The starting design is an antibody Fv modelled against a HipA N-terminal subdomain 1 domain-containing protein from an unclassified Frigoribacterium. Its heavy chain (HC) pairs backbone to backbone with a strand near the target's N terminus, while loops from both the HC and the light chain (LC) cover a neighbouring helical surface.

Target: MSADLFGTFTNVRPRYARDSSGHVTAYDVERDGVVLGRLWWDSTVDAASYVPSPSQGDIAMNVGMGWMRRLSDAKARGLPVQEAVAELLLPGAVPKHFGALAPGSRREFTSPDEVRIF

Starting design: VH: QVQLVQSGAEVKKPGASVKVSCKASGYTFDESIVNWVRQATGQGLEWMGGMNLVEGSTGYAQKFQGRVTMTTNTAISTAYMELSSLRSEDTAVYYCVRNGLILSGPKVTQLIAPWGQGTLVTVSS VL: QSVLTQPPSASGTPGQRVTISCSGSSSIIGNSYVSWYQQLPGTAPKLLIYSNNKRPSGVPDRFSGSKSGTSASLAIGGLQSEDEADYYCAARDFSIPIVRVFGGGTRLTVL

Folding the sequences together gives this model.
């Protein structure tokens, strides 16, 4: 649906793939005690993305753009996705205003579609 | 408080181009997107395209493919929309709208769809 | 042709509650945050509702929004004469934040 709206779409920054082989691992992104979304990855195809919680609205999307930028920065450095996520999990890895990956929230899903179900 | 201030009204002849600016103030830097939306007199709001300044992506609505160019000058917090090969039906008010996070200071501040004041572009012979 | 369908007009009398609908597909509405804008004559649109049902500071609580399945709704309670305006729904795609799809607009008349 969204692709039908564009005549031209360009992206000048490196990105991990946004499709997976099926199974993905994810962490919750939390800020101020609230789960805003999930950052998921699949190391077998070097894929990662962020999924905002549908109920959290614009803050979840806005914060997610910051997480996607950090993933893009890691890709530009040549990191495999699992190493990018490991860096982002470290305390102080991102400014507090993006929240943090909640270490205890690590979870496997059978597909990226299941990550969207909060 | 963030303000989006657009350039002044323009009168153009068919076939010309127009470049509208949108300057954001009230912050030192941000991670945001910029959208451009227009409205012909008595008509609805029409999305023209946008830029995601965080990811470095740009998308133009299919209707404006080949005629629209959106750019930024981040040093002065200004976005631009240029529309070429103008026709009388391009007469409209052109708006910029932003969303995102303001990253200066200790707390996150959000840009939740502030709109510029609008720029009237009149295309007439 | 709008991807989001709104009634072209609505009306009510002062004090009444008016509801304006915004219909789309589940692939659009279900994959988007819905917002609502008020546009008074001669002015830029003003955000009334974002993230489906949240009000920005300064918007009275008589404005409320909801989203369900393939539709979203703006409700205006305690209708006042200054509520006479054009109202637009918009959907902001979860995956591609620059995408913003507008409804065709609803002209609300306060009788």
């Amino acid at each position: 649906m969204s692709a039908d709206l564009f005549g031209t779409f360009t992206n000048v920054r490196p990105r991990y793939a946004r499709d997976s082989s099926g199974h993905v691992t994810a962490y919750d992104v939390e800020r101020d005690g609230v789960v805003l979304g999930r950052l998921w990855w699949d190391s077998t195809v070097d894929a990662a993305s962020y999924v905002p919680s549908p109920s959290q609205g614009d803050i979840a999307m806005n914060v997610g753009m910051g997480w996607m930028r950090r993933l893009s920065d890691a890709k530009a450095r040549g990191l495999p996705v699992q190493e990018a996520v490991a860096e982002l999990l470290l305390p102080g890895a991102v400014p507090k205003h993006f929240g943090a990956l909640a270490p205890g929230s690590r979870r496997e899903f059978t597909s990226p579609d299941e990550v969207r179900i909060f | 408080q963030v303000q989006l201030v657009q350039s002044g009204a323009e009168v153009k002849k068919p076939g010309a181009s127009v470049k509208v600016s949108c300057k954001a103030s009230g912050y030192t830097f941000d991670e945001s997107i910029v959208n451009w939306v227009r409205q012909a007199t008595g008509q609805g709001l029409e999305w023209m395209g946008g830029m995601n300044l965080v990811e470095g992506s740009t998308g133009y609505a299919q209707k404006f493919q080949g005629r629209v160019t959106m750019t930024t000058n981040t040093a002065i917090s200004t976005a631009y929309m240029e529309l070429s090969s103008l026709r009388s039906e391009d007469t409209a008010v052109y708006y910029c709208v932003r969303n995102g996070l303001i990253l200066s200071g200790p707390k996150v501040t959000q840009l939740i769809a502030p709109w510029g004041q609008g720029t009237l572009v009149t295309v007439s012979s | 042709q709008s991807v989001l369908t709104q009634p072209p007009s609505a009306s009510g009398t002062p004090g009444q509650r008016v509801t304006i609908s915004c219909s789309g597909s589940s692939s659009i509405i279900g994959n988007s945050y819905v917002s609502w804008y008020q546009q008074l004559p001669g002015t830029a649109p003003k955000l009334l509702i974002y993230s489906n049902n949240k009000r920005p500071s300064g918007v009275p609580d008589r404005f409320s929004g909801s989203k369900s399945g393939t539709s979203a709704s703006l409700a205006i309670g305690g209708l006042q004469s200054e509520d006479e305006a054009d109202y637009y729904c918009a959907a902001r795609d979860f995956s591609i934040p620059i995408v913003r799809v507008f409804g065709g607009g609803t002209r609300l008349t306060v009788l």

Numbering is sequential along each chain, and binder residues carry an HC or LC label. Target Phe6 sits against HC Trp47 and the LC CDR3, target Met61 and Met65 offer hydrophobic surface, and target Asp58 forms a salt bridge with LC Arg92. All structures and binding outcomes here are computed, with nothing measured at the bench.

The first candidate combines HC Leu53→Ile and LC Ile98→Thr. Benchmarked against the start, it ranks far lower for predicted binding. HC Leu53, in CDR2, only grazes target Arg69, whereas LC Ile98, in CDR3, rests on target Phe6. Threonine may be too polar for that ring, but the variant has no reliable pose to tell us which change matters.

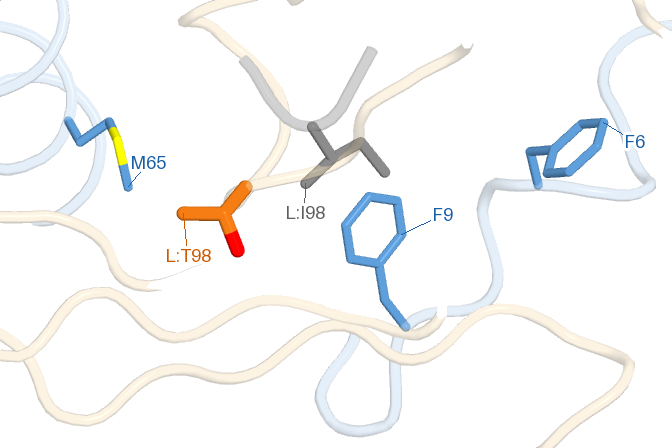
LC Ile98→Thr, with the old side chain in gray, the new one in orange, and target Phe6, Phe9 and Met65 in blue. Dashes in these pictures mark polar contacts in a single prediction; the discussion ignores those that don't recur across predictions.

HC Val54→Asn with LC Tyr33→Arg is also built from the start, and is predicted to be much the weaker binder. HC Val54 normally lies against target Met65 and Arg69, and LC Tyr33, in CDR1, covers target Pro54, Gly57 and Met61. The variant cannot be placed with confidence, plausibly because two packing groups have become strongly polar.

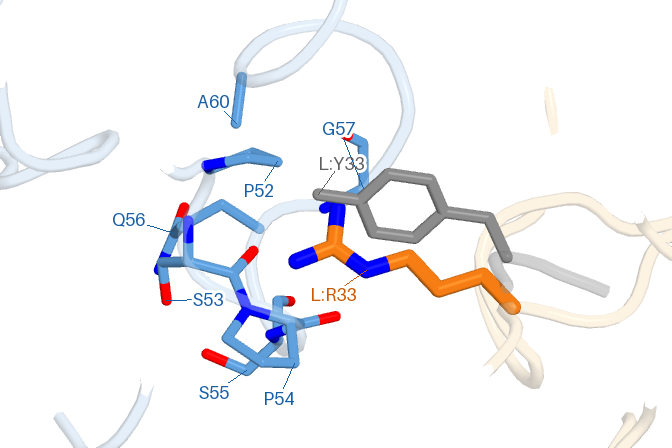
LC Tyr33→Arg, laid onto the earlier design's pose, near target Ser53, Pro54 and Gly57.

For HC Asp30→Thr with LC Ile96→Asn, the takeaway is that predicted binding improves. HC position 30, in CDR1, makes no stable contact either way, while LC position 96 moves from target Phe6 to Phe9. Elsewhere the LC engages target Asp58 more closely, and the HC loses packing on target His97 and Phe98. These trades don't clearly explain the gain, but the pair becomes the running best.

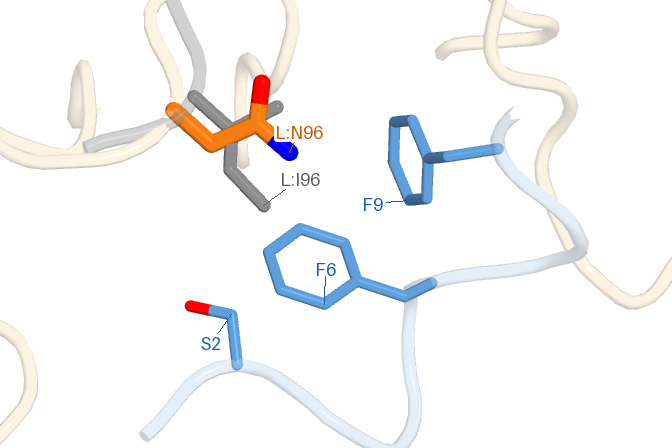
LC Ile96→Asn beside target Ser2, Phe6 and Phe9.

Against that running best, LC Phe94→Trp ranks higher for modelled binding and is kept. Phenylalanine at this CDR3 position touches target Pro52, and tryptophan reaches Pro54 as well. Proline rings stack well on aromatic faces, so the broader indole probably explains the benefit of this single change.

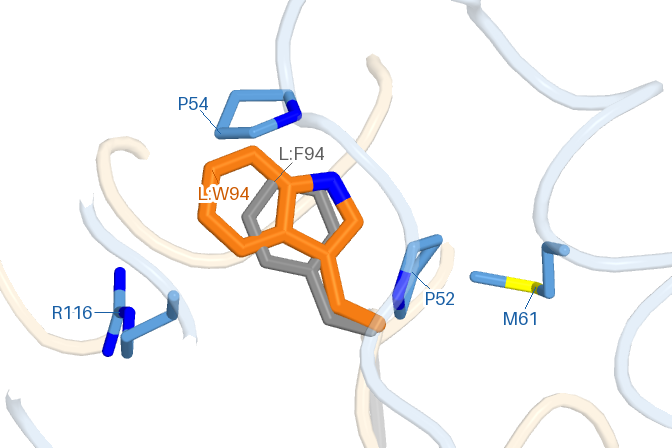
LC Phe94→Trp with target Pro52, Pro54, Met61 and Arg116.

Adding HC Leu103→Val and LC Tyr50→Thr gives a predicted stronger binder. In the HC CDR3, a glancing contact with target His97 gives way to a backbone hydrogen bond to target Arg31. In the LC framework, tyrosine hardly reaches target Asp58, but threonine hydrogen-bonds to it, a natural job for a small hydroxyl side chain. Either could be responsible, and both go forward.

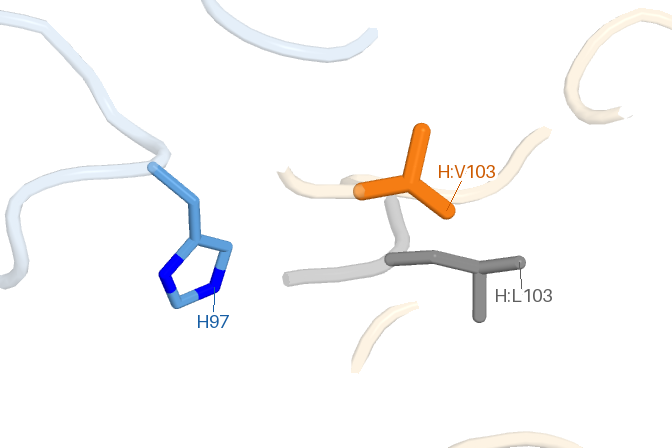
HC Leu103→Val near target His97.

With HC Thr109→Glu and the reversion LC Trp94→Phe, computed binding deteriorates, so neither is kept. HC position 109, in CDR3, has no lasting contact in either form, and both LC rings touch target Pro54. The HC also loses contacts with target Arg31 and Ile59. Since tryptophan helped on its own, its removal is the likelier cause.

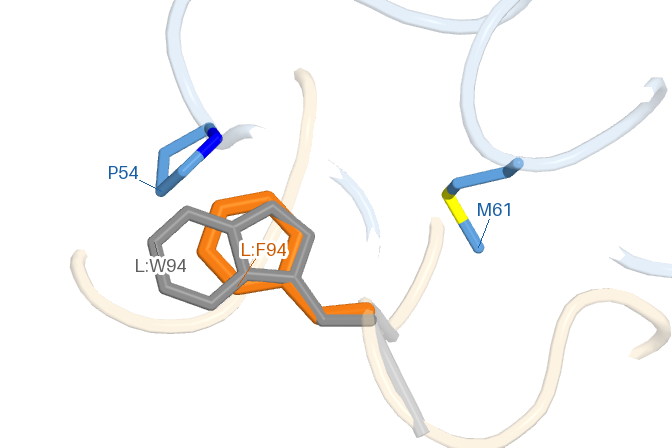
LC Trp94→Phe beside target Pro54 and Met61.

Compared with the running best, HC Val54→Glu plus LC Val99→Phe ranks far lower for predicted binding. The glutamate keeps target Met65 and finds a salt bridge with target Arg70, but the backbone hydrogen bond to target Arg69 goes, and neighbouring HC Glu55 leaves target Met65 and Met68. The phenylalanine touches target Phe9 as well as Phe6. Charge beside the methionines or crowding around Phe6 may outweigh the new contacts.

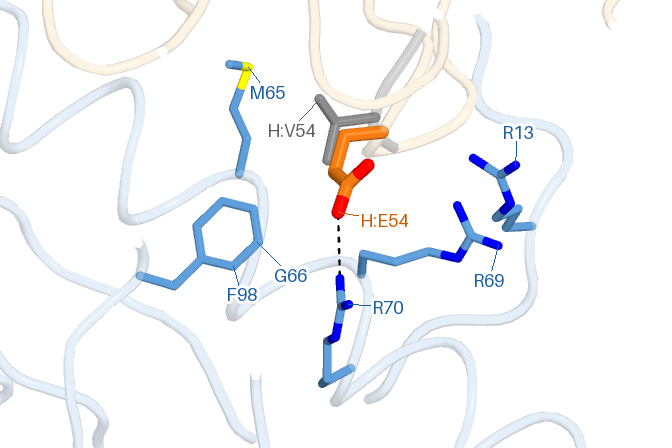
HC Val54→Glu among target Met65, Arg69 and Arg70.

The candidate carrying HC Gly105→Ser and HC Thr109→Glu is modelled as the stronger binder and becomes the running best. Serine exchanges glycine's backbone hydrogen bond to target Arg31 for faint contact with target Arg31 and Ile59, and the glutamate again has no steady partner. HC Ile102 gains packing on target Val63, so the loop may settle differently, though the changed residues' own contacts offer no explanation.

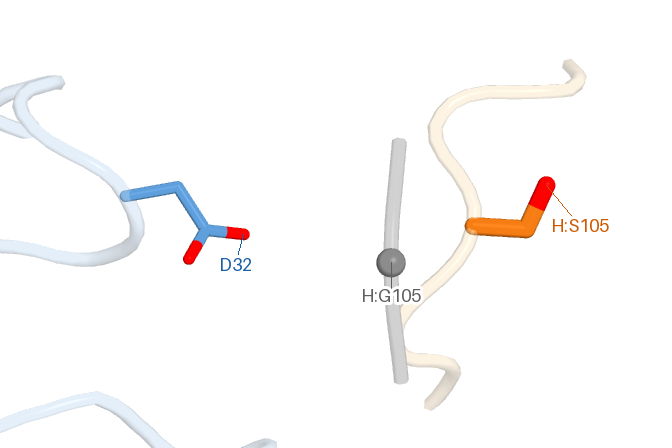
HC Gly105→Ser near target Asp32.

Taking HC Gly56→Leu, HC Leu101→Ile and LC Tyr33→Phe together, predicted binding improves. HC Leu56 gives up glycine's backbone pairing with target Val12 and lies against target Arg13 and Arg69, whose aliphatic stems can suit a leucine. HC Ile101 retains the backbone hydrogen bond to target Asn62. LC Phe33 loses the hydrogen bond to target Ser53 but keeps the ring's packing and adds target Asp58, suggesting the hydroxyl is dispensable. All three are carried forward, with their contributions unresolved.

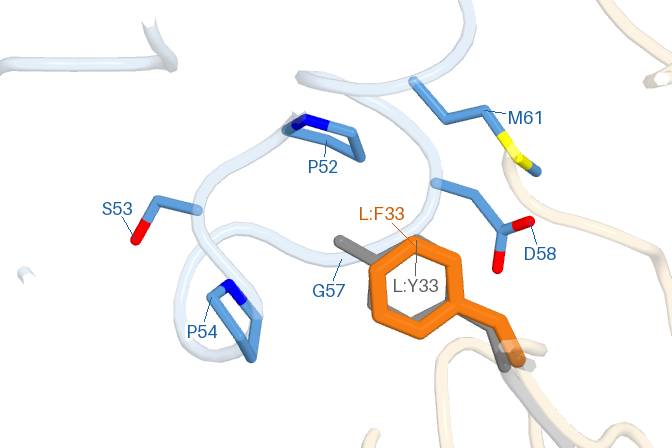
LC Tyr33→Phe with target Ser53, Pro54, Gly57, Asp58 and Met61.

Set against this running best, HC Leu111→Phe with LC Ser51→Ala ranks far lower for computed binding. HC Leu111 sits on target Ile59, and LC Ser51, in CDR2, hydrogen-bonds to both the backbone and side chain of target Asp58. Alanine lacks the hydroxyl and phenylalanine may be too bulky, but no dependable pose emerges to test either idea.

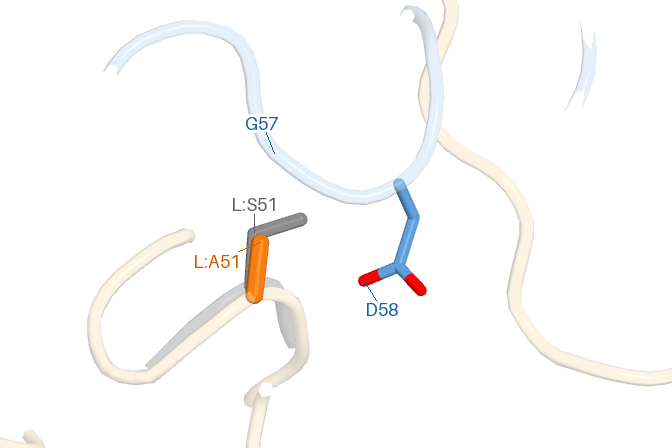
LC Ser51→Ala, laid onto the earlier design's pose, beside target Gly57 and Asp58.

Building HC Ile101→Thr and LC Asn96→Trp into the running best yields a much weaker predicted binder. Threonine preserves the backbone bond to target Asn62, and tryptophan extends beyond target Phe6 and Phe9 to Met1 and Ala3. However, HC Ile102 leaves target Val63, and LC Phe33 and Ser51 each lose a contact with target Asp58. The extra reach may come at the expense of the central fit.

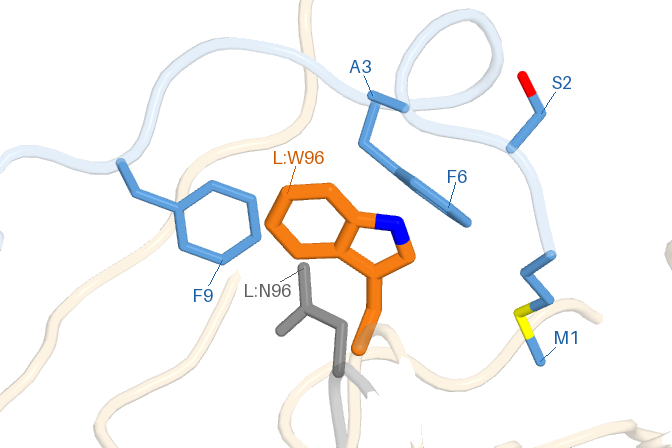
LC Asn96→Trp among target Met1, Ala3, Phe6 and Phe9.

The upshot of HC Val108→Thr with LC Pro97→Leu is that modelled binding deteriorates. HC position 108 loses its light touch on target Ile59, while leucine meets target Met65 just as proline does. The HC CDR2 contacts rearrange, and HC Glu31 lets go of target His97. Proline's rigidity may help shape the LC CDR3, although this pair doesn't isolate it.

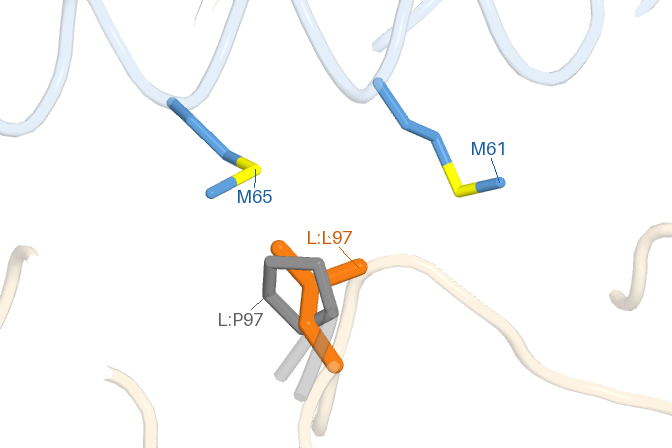
LC Pro97→Leu beside target Met61 and Met65.

Benchmarked against the running best, HC Ser57→Pro, HC Lys107→Leu and LC Phe33→Val together rank far lower for predicted binding. Proline loosens the packing on target Phe9, and leucine loses lysine's marginal contact with target Ile59. Valine keeps only target Gly57 of the patch the ring covered, and the whole pose shifts. Both the missing ring and a proline beside the strand pairing are plausible causes.

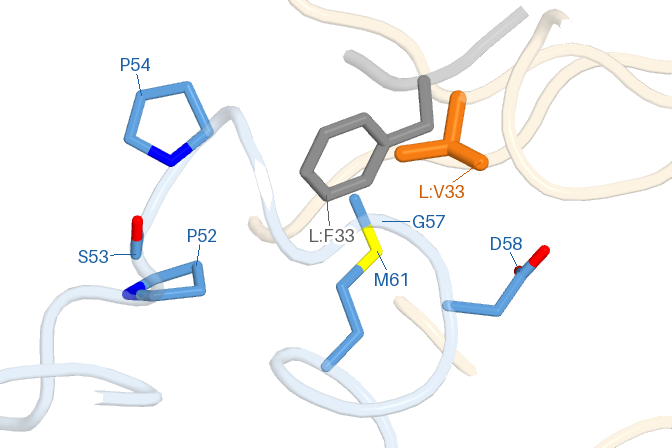
LC Phe33→Val with target Pro54, Gly57, Asp58 and Met61.

LC Ser27→Gly with LC Arg92→Met, made from the same running best, is expected to bind much more weakly. The CDR1 serine only brushes target Met1, a contact glycine loses. Methionine preserves arginine's packing on target Met61, but cannot supply its salt bridge to target Asp58 or its hydrogen bond to target Asn62. LC Phe33 and Ser51 also lose contacts with Asp58, so disruption of that polar network is the likely reason.

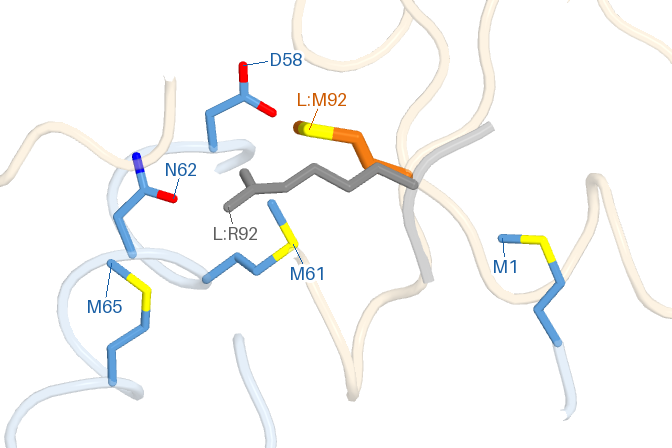
LC Arg92→Met among target Asp58, Met61 and Asn62.

The best design overall is therefore the one completed by HC Gly56→Leu, HC Leu101→Ile and LC Tyr33→Phe. It also carries HC Thr30, Val103, Ser105 and Glu109, and LC Thr50, Trp94 and Asn96. It ranks far above the start for predicted binding, with a confidently modelled interface.

Final design: VH: QVQLVQSGAEVKKPGASVKVSCKASGYTFTESIVNWVRQATGQGLEWMGGMNLVELSTGYAQKFQGRVTMTTNTAISTAYMELSSLRSEDTAVYYCVRNGIIVSSPKVEQLIAPWGQGTLVTVSS VL: QSVLTQPPSASGTPGQRVTISCSGSSSIIGNSFVSWYQQLPGTAPKLLITSNNKRPSGVPDRFSGSKSGTSASLAIGGLQSEDEADYYCAARDWSNPIVRVFGGGTRLTVL

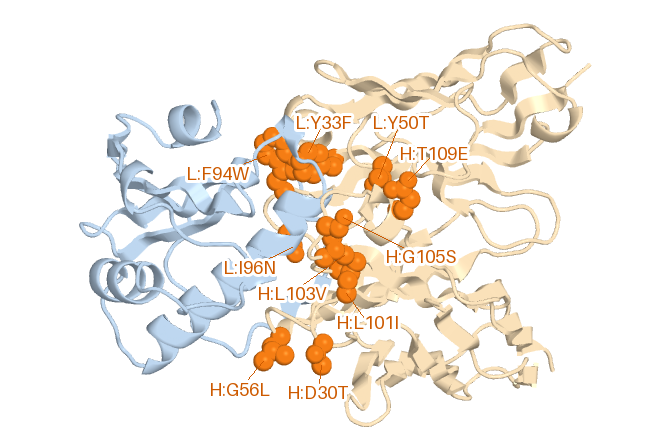
The final complex, with the target pale blue, the binder pale orange, and side chains that differ from the start as orange spheres.

Against this target, the predictions favor surrounding target Asp58 with a positive charge at LC 92 and small hydroxyl side chains at LC 50 and 51. They favor aromatic faces over target Pro52, Pro54 and Met61, with a ring at LC 33 and tryptophan at LC 94, the only change tested alone. HC Thr58, Tyr60 and Gln62 supply backbone pairing along the target's N-terminal segment. Aliphatic side chains appear to suit HC 54 by target Met65, HC 111 by target Ile59, and LC 98 and 99 near target Phe6.

The warnings all come from combined changes, so they are less certain. The predictions argue against polar residues at HC 54, proline at HC 57, bulky aromatics at LC 96, LC 99 or HC 111, and any added contact that loosens the hold on target Asp58.